Designing a nanobody against coat protein VP1

The target was coat protein VP1 from Bacillaceae, or possibly one domain of it. Its binding site combined loops near the amino terminus with helices bearing aromatic, aliphatic and basic side chains.

Target sequence: MGFCVFPGYRYCGPGCSGPGAPINRVDAACRAHDQCYRSNVPRARCDQEFMRRLQPLIHPHTREGRHARTIYNFMKLRSRFNRF

Starting nanobody sequence: QVQLVESGGALVQPGGSLRLSCAASGFIFRMYAMRWYRQAPGKEREWVAAILLIDGETTYEDSVKGRFTISRDDARNTVYLQMNSLKPEDTAVYYCAAILIFPVELSSGERDTTHWGQGTQVTVSS

Predicted starting complex, target first:
């Protein structure tokens, strides 16, 4: 059963793979991350690039900015454990 | 591995309140989204409320906004659903689910991304 992490998002989450254009810049970063994972780029590099794209989007007062922070913090936590 | 046990379901009168609990056991609780679902007789299971454990962000299905509140106790690895102003339409089996939101190994991790509890019955009737 597919799961998009946030309402209305199309590319962020397990089984969350469109269709259609990303709804904002965070969703676009998720799509790029999905595409990177399907390439021959090492997944650790895909994750680093994902975090790099998200970091300047972090903002406490917008929905998009809070979603960027949430995903960024998740990826940071996950990098400590490297198996998820 | 994640194991989920729901509790707190009961028979209540319309307008009443009830608090459901979902106790989780696992090593990395904050790596999950926790969601409540419900399934009424003859209907498909529907999403009700969610919380992202990494930062506490919550979302709700429109019909429960303002009446239901999802919360958590990280020390006990437990998620709660506070249900107020209950209506007969809220009668259902309520399930909690734990969802790993960005698995690394999509082919393997997708099989292990969602864990379900057994459910707890909520009945709202006179």
């Amino acid at each position: 059963m597919g799961f998009c992490v946030f309402p209305g998002y199309r590319y962020c989450g397990p089984g969350c793979s469109g269709p259609g254009a990303p709804i904002n810049r965070v969703d676009a970063a998720c799509r790029a991350h999905d595409q990177c994972y399907r390439s021959n780029v090492p997944r650790a590099r895909c994750d680093q690039e994902f975090m790099r794209r998200l970091q300047p989007l972090i903002h406490p007062h917008t929905r998009e900015g809070r979603h960027a922070r949430t995903i960024y913090n998740f990826m940071k936590l996950r990098s400590r454990f490297n198996r998820f | 591995q994640v194991q989920l046990v729901e509790s707190g379901g009961a028979l209540v009168q319309p307008g009443g309140s009830l608090r459901l609990s979902c106790a989780a056991s696992g090593f990395i609780f904050r790596m999950y989204a926790m969601r409540w679902y419900r399934q009424a007789p003859g209907k498909e299971r529907e999403w009700v409320a969610a919380i992202l454990l990494i930062d506490g962000e919550t979302t709700y299905e429109d019909s429960v906004k303002g009446r239901f509140t999802i919360s958590r106790d990280d020390a006990r690895n437990t998620v709660y659903l506070q249900m107020n102003s209950l209506k007969p339409e809220d009668t259902a089996v309520y399930y909690c689910a734990a969802i790993l939101i960005f698995p690394v190994e999509l082919s393997s991790g997708e099989r292990d991304t969602t864990h379900w509890g057994q459910g707890t019955q909520v009945t709202v009737s006179s």

Residues are numbered sequentially along each chain, not by an antibody scheme. All structures and binding effects came from computation, not experiment. Each candidate was made from, and compared with, the best design so far, called the parent sequence.

The first candidate combined M31L, L53N and I101M. In the binder, Met31 of CDR1 lay against target Phe74, Leu77 and Arg78, Leu53 of CDR2 had no steady partner, and Ile101 of CDR3 touched target Phe3, Val5 and Phe74. The result was a gain in predicted binding, and all three replacements were kept. Leu31 retained the same neighbours, Asn53 stayed free, and Met101 gave up target Phe3. Elsewhere, binder Glu57 gained a hydrogen bond to target His67. The loops may have settled more favorably, but no single replacement could be credited.

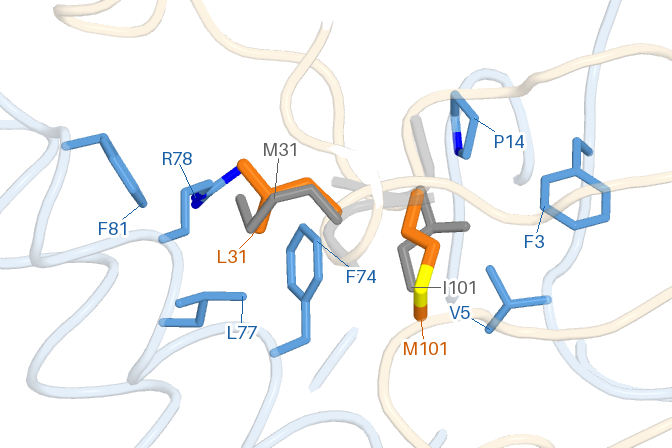
I101M and M31L are shown near target Phe3, Val5, Phe74 and Leu77, with old side chains gray, new ones orange and target residues blue. Each close-up shows one of several predicted models, with close polar atoms joined by dashes; some don't hold up in repeat predictions, and the text doesn't count them.

E105R reversed the charge of a CDR3 glutamate that had no lasting contact with the target. Predicted binding held about steady, and the parent was retained. Arg105 found no stable partner either, which probably explained the indifference.

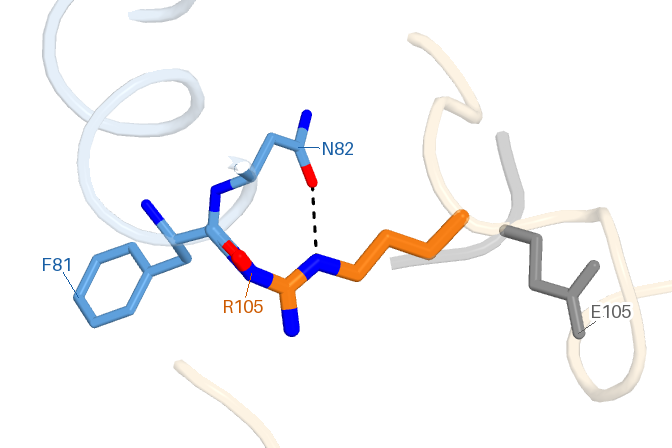
E105R is shown near target Phe81 and Asn82.

L31V shortened the side chain resting on target Phe74, Leu77 and Arg78. This variant was predicted to bind far more weakly than the parent and was discarded. No reliable complex emerged, but valine, which branches close to the backbone, may have lacked the reach to cover this helical patch.

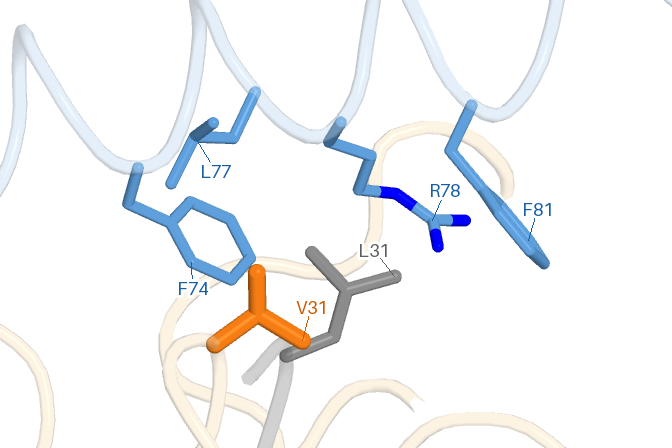
L31V is shown with target Phe74, Leu77, Arg78 and Phe81.

V104D placed an acid in CDR3, where valine had touched target Tyr37 and Arg78. Modelled binding improved, and the candidate became the parent sequence. Asp104 stayed against Arg78, and binder Pro103 gained a backbone hydrogen bond to that arginine. A carboxylate plausibly suited this basic neighbourhood better than a hydrocarbon did.

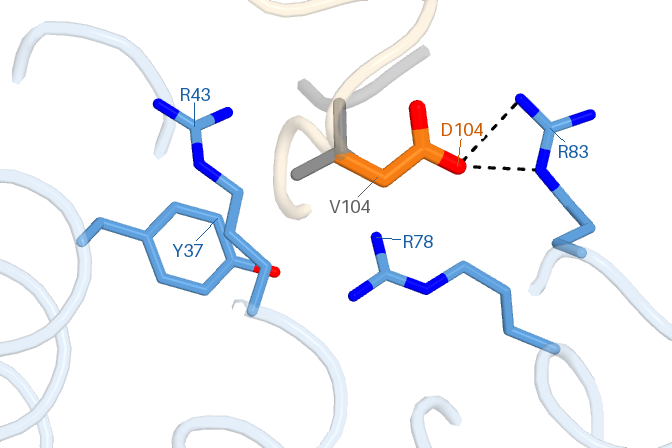
V104D is shown among target Tyr37, Arg43, Arg78 and Arg83.

The next candidate carried T59D, L106G and E110D. Binder Thr59 had rested on target Pro7, Leu106 had grazed target Arg83, and Glu110 had no regular contact. The prediction was looser binding, so none was kept. Asp59 only brushed Pro7, while Gly106 lay marginally against target Tyr37 and Arg43. Poorer packing on the proline or a more flexible CDR3 could have been responsible.

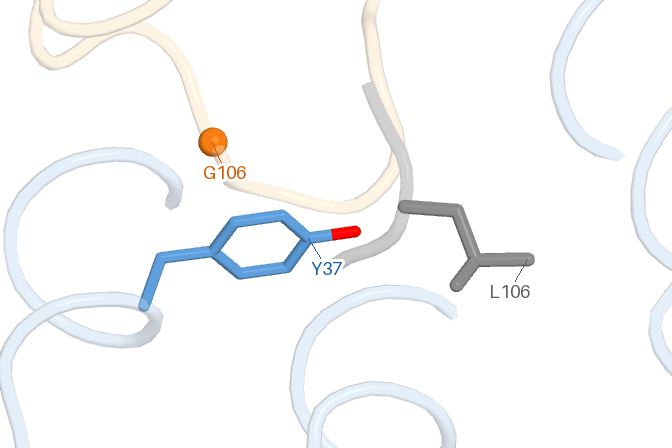
L106G is shown near target Tyr37, with the old binder laid onto the new pose.

E57Y was then paired with E105R. Binder Glu57 hydrogen-bonded to target His67, and Glu105 by now lay against target Arg43. The variant was a stronger predicted binder, and both replacements entered the parent sequence. Tyr57 preserved the hydrogen bond while packing against target Phe6, Pro7 and His67, and Arg105 remained beside Arg43. The added ring was the likelier cause, since E105R alone had been neutral, although in an earlier parent.

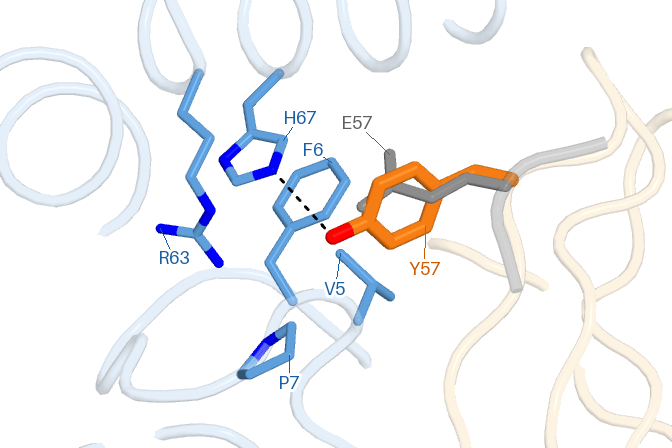
E57Y is shown with target Phe6, Pro7 and His67.

I54L and I99L exchanged two isoleucines for their isomer. Binder Ile54 had touched target Asn73, Phe74 and Leu77, and Ile99 had touched target Phe3 and Pro14. The result was a large computed loss of binding, and the parent stood. The candidate could not be placed with confidence. Side-chain shape apparently mattered at one or both positions, since size and hydrophobicity hardly changed.

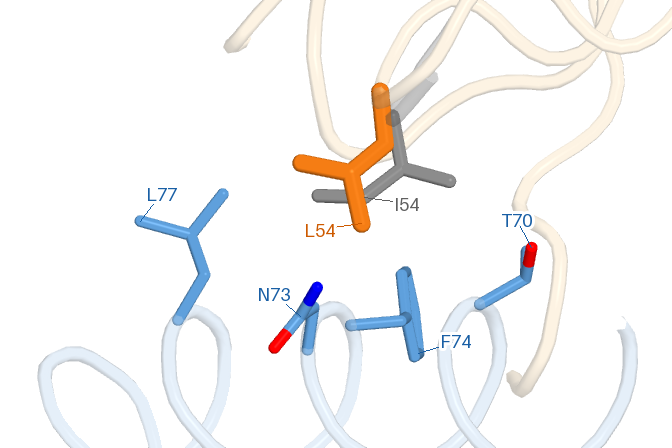
I54L is shown beside target Thr70, Asn73, Phe74 and Leu77.

F102K replaced a CDR3 ring surrounded by target Cys12, Cys30, Phe50, Ile71 and Phe74, at a position whose backbone hydrogen-bonded to target Arg78. Predicted binding became much looser, and the replacement was dropped. There was no dependable structure to inspect, but burying a charge in so nonpolar a pocket would probably be costly.

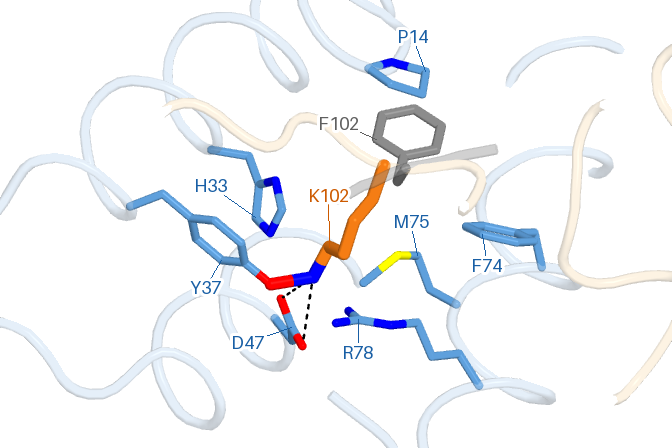
F102K is shown with target Pro14, Tyr37, Phe74 and Arg78.

R35D and P103S came together. Binder Arg35 had lain against target Phe3, while Pro103 touched target Pro14 and bonded through its backbone to target Arg78. This variant was a far weaker binder in the model and was set aside. Its orientation was uncertain. Aspartate may have removed the arginine's cover for the aromatic ring, or serine may have relaxed a loop that proline had held firm.

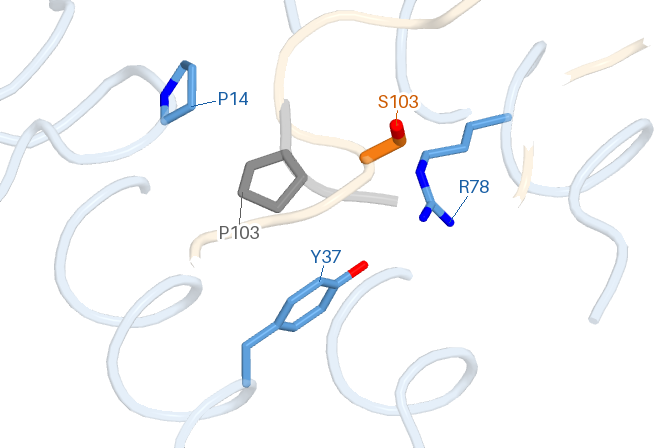
P103S is shown near target Pro14, Tyr37 and Arg78.

D104L replaced an aspartate that now made only glancing contact with target Tyr37, Arg43, Arg78 and Asn82. Computed binding fell relative to the parent, and Asp104 stayed. Leu104 did pack against target Arg78 and Phe84, which suggested that complementary charge was worth more here than nonpolar contact, as the comparison with valine had also implied.

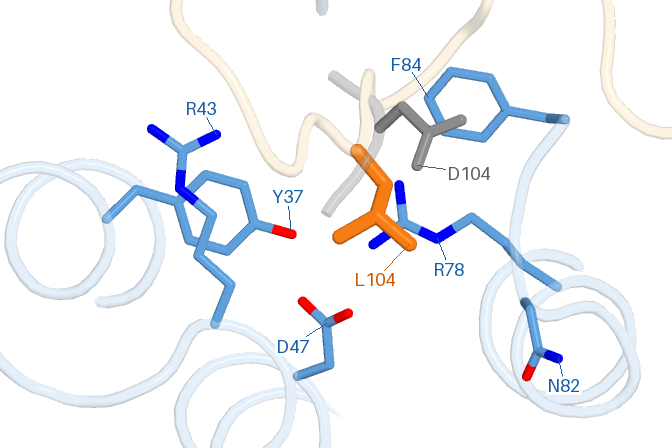
D104L is shown among target Tyr37, Arg43, Arg78 and Phe84.

Another candidate joined L31R with F102L. Binder Leu31 had covered target Phe74, Leu77 and Arg78, and Phe102 had filled the pocket containing target Phe50 and Ile71. Much looser binding was predicted, and neither replacement was kept. No convincing arrangement was found. Arginine may have been repelled by target Arg78, or leucine may have underfilled the pocket, but the effects could not be separated.

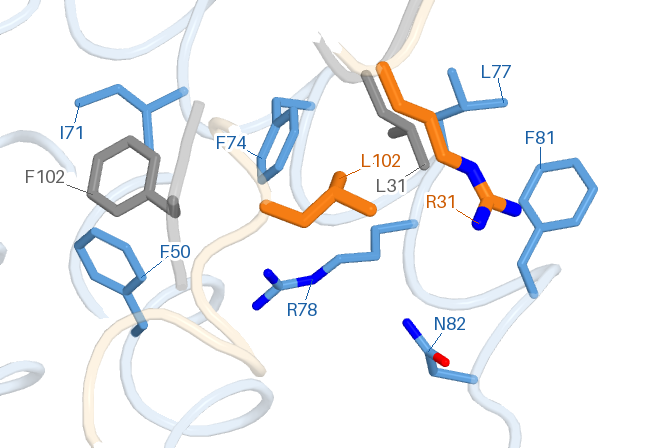
F102L and L31R are shown near target Phe50, Ile71, Phe74 and Arg78, with the variant laid onto the earlier design's pose.

Y57F and R105G altered the tyrosine touching target Phe6, Pro7 and His67 and the arginine beside target Arg43. The variant was a weaker predicted binder, leaving the parent unchanged. Phe57 still met Phe6 and Pro7 but, lacking a hydroxyl, no longer engaged His67, while Gly105 had no steady partner. Either loss could have contributed.

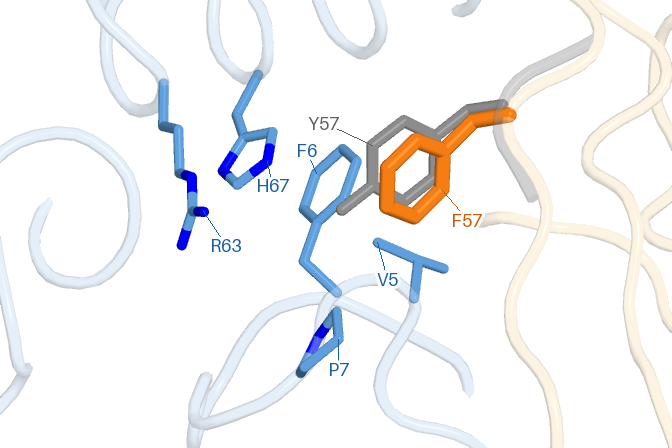
Y57F is shown with target Phe6, Pro7 and His67.

R35Y put an aromatic ring in place of the arginine lying on target Phe3. The outcome was a large loss of predicted binding, so Arg35 was retained. The model gave no trustworthy pose. A rigid ring perhaps could not fit where the flexible arginine had.

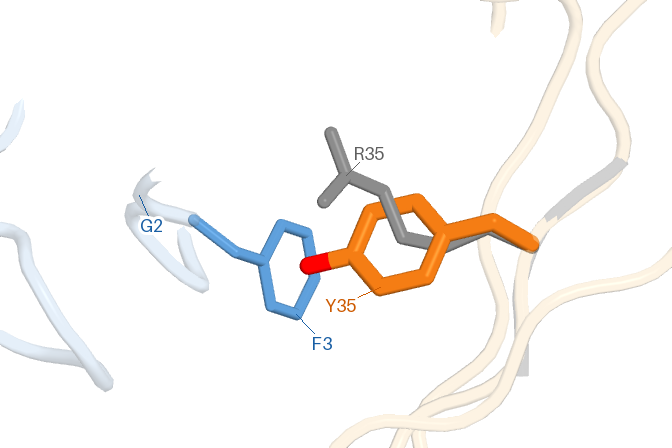
R35Y is shown near target Gly2 and Phe3, with the variant laid onto the earlier design's pose.

A50W enlarged a CDR2 alanine that also touched target Phe3. Modelled binding loosened greatly, and the candidate was rejected. Trp50 contacted target Val5 instead, and binder Leu52 also lost Phe3. The bulky indole probably crowded that target ring out of its seat.

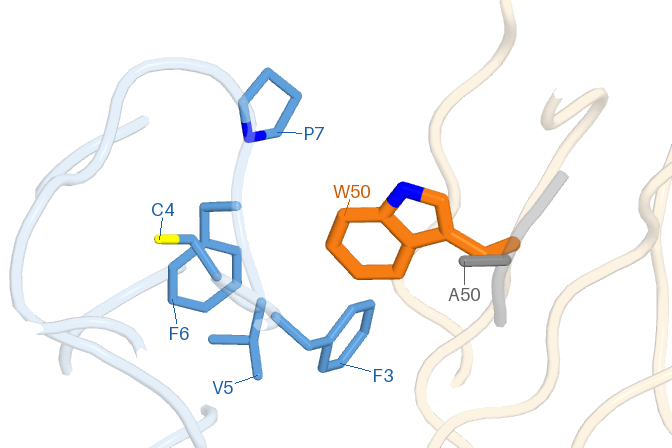
A50W is shown beside target Phe3, Cys4, Val5, Phe6 and Pro7.

R30E reversed the charge of a CDR1 arginine that only skimmed target Leu77. This variant was predicted to be a much weaker binder and was not carried forward. Glu30 still brushed target Leu77, along with Phe74, so the contacts did not explain the loss. A longer-range electrostatic effect was one possibility.

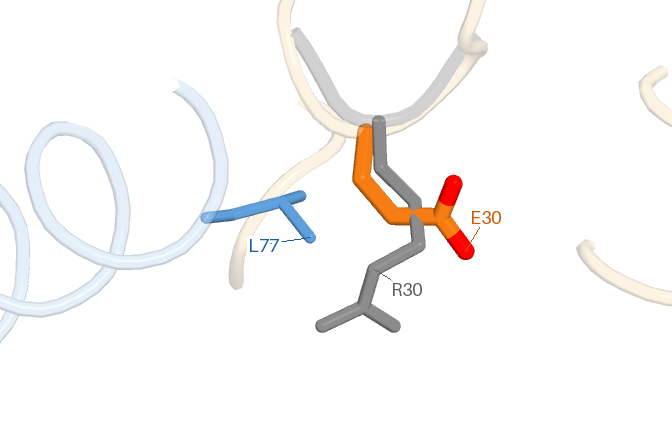
R30E is shown next to target Leu77.

F102G and R105E removed the ring from the pocket around target Phe50 and Ile71 and reversed the charge beside target Arg43. Computed binding fell far below that of the parent, which was retained. No credible complex was obtained. The emptied pocket was the likelier cause, because earlier parents had tolerated Glu105.

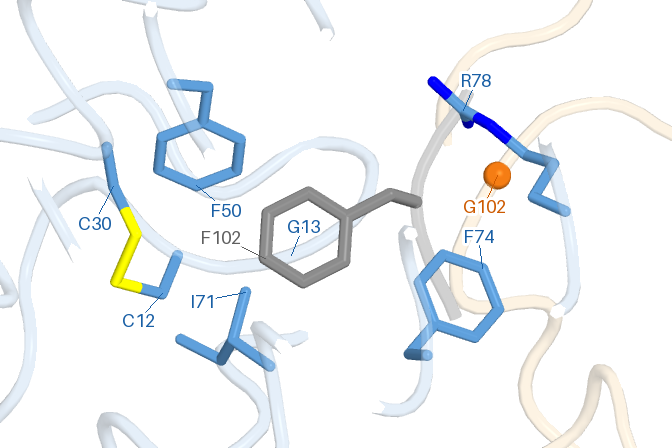
F102G is shown with target Cys12, Cys30, Phe50, Ile71 and Phe74.

The best design therefore carried M31L, L53N, E57Y, I101M, V104D and E105R. It was predicted to bind far better than the starting nanobody, with a confidently modelled interface.

Final nanobody sequence: QVQLVESGGALVQPGGSLRLSCAASGFIFRLYAMRWYRQAPGKEREWVAAILNIDGYTTYEDSVKGRFTISRDDARNTVYLQMNSLKPEDTAVYYCAAILMFPDRLSSGERDTTHWGQGTQVTVSS

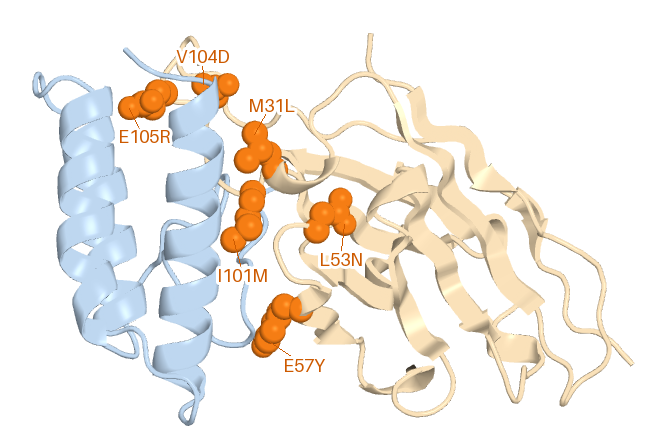
The whole final complex is shown with the target pale blue, the binder pale orange and the side chains that differ from the start as orange spheres.

Overall, the predictions favored a closely fitted nonpolar interface with a few well-placed polar groups. Binder Phe102 supplied a ring for the pocket lined by target Phe50, Ile71 and Phe74, while binder Leu31 and Ile54 laid aliphatic side chains over target Phe74 and Leu77. Target Phe3 was best accommodated by a small residue at binder position 50, together with Arg35, Leu52 and Ile99. Tyrosine at binder position 57 offered both packing and a hydrogen bond to target His67, aspartate was preferred at 104 near the target's arginines, and arginine was preferred to glutamate at 30.

The predictions argued against shortening binder Leu31, putting a charge in place of Phe102, adding aromatic bulk at 35 or 50, and making 104 hydrophobic. Smaller residues at 102, leucines at 54 and 99, and the loss of Thr59, Pro103 or the Tyr57 hydroxyl also appeared unfavorable, although these were examined only alongside other replacements.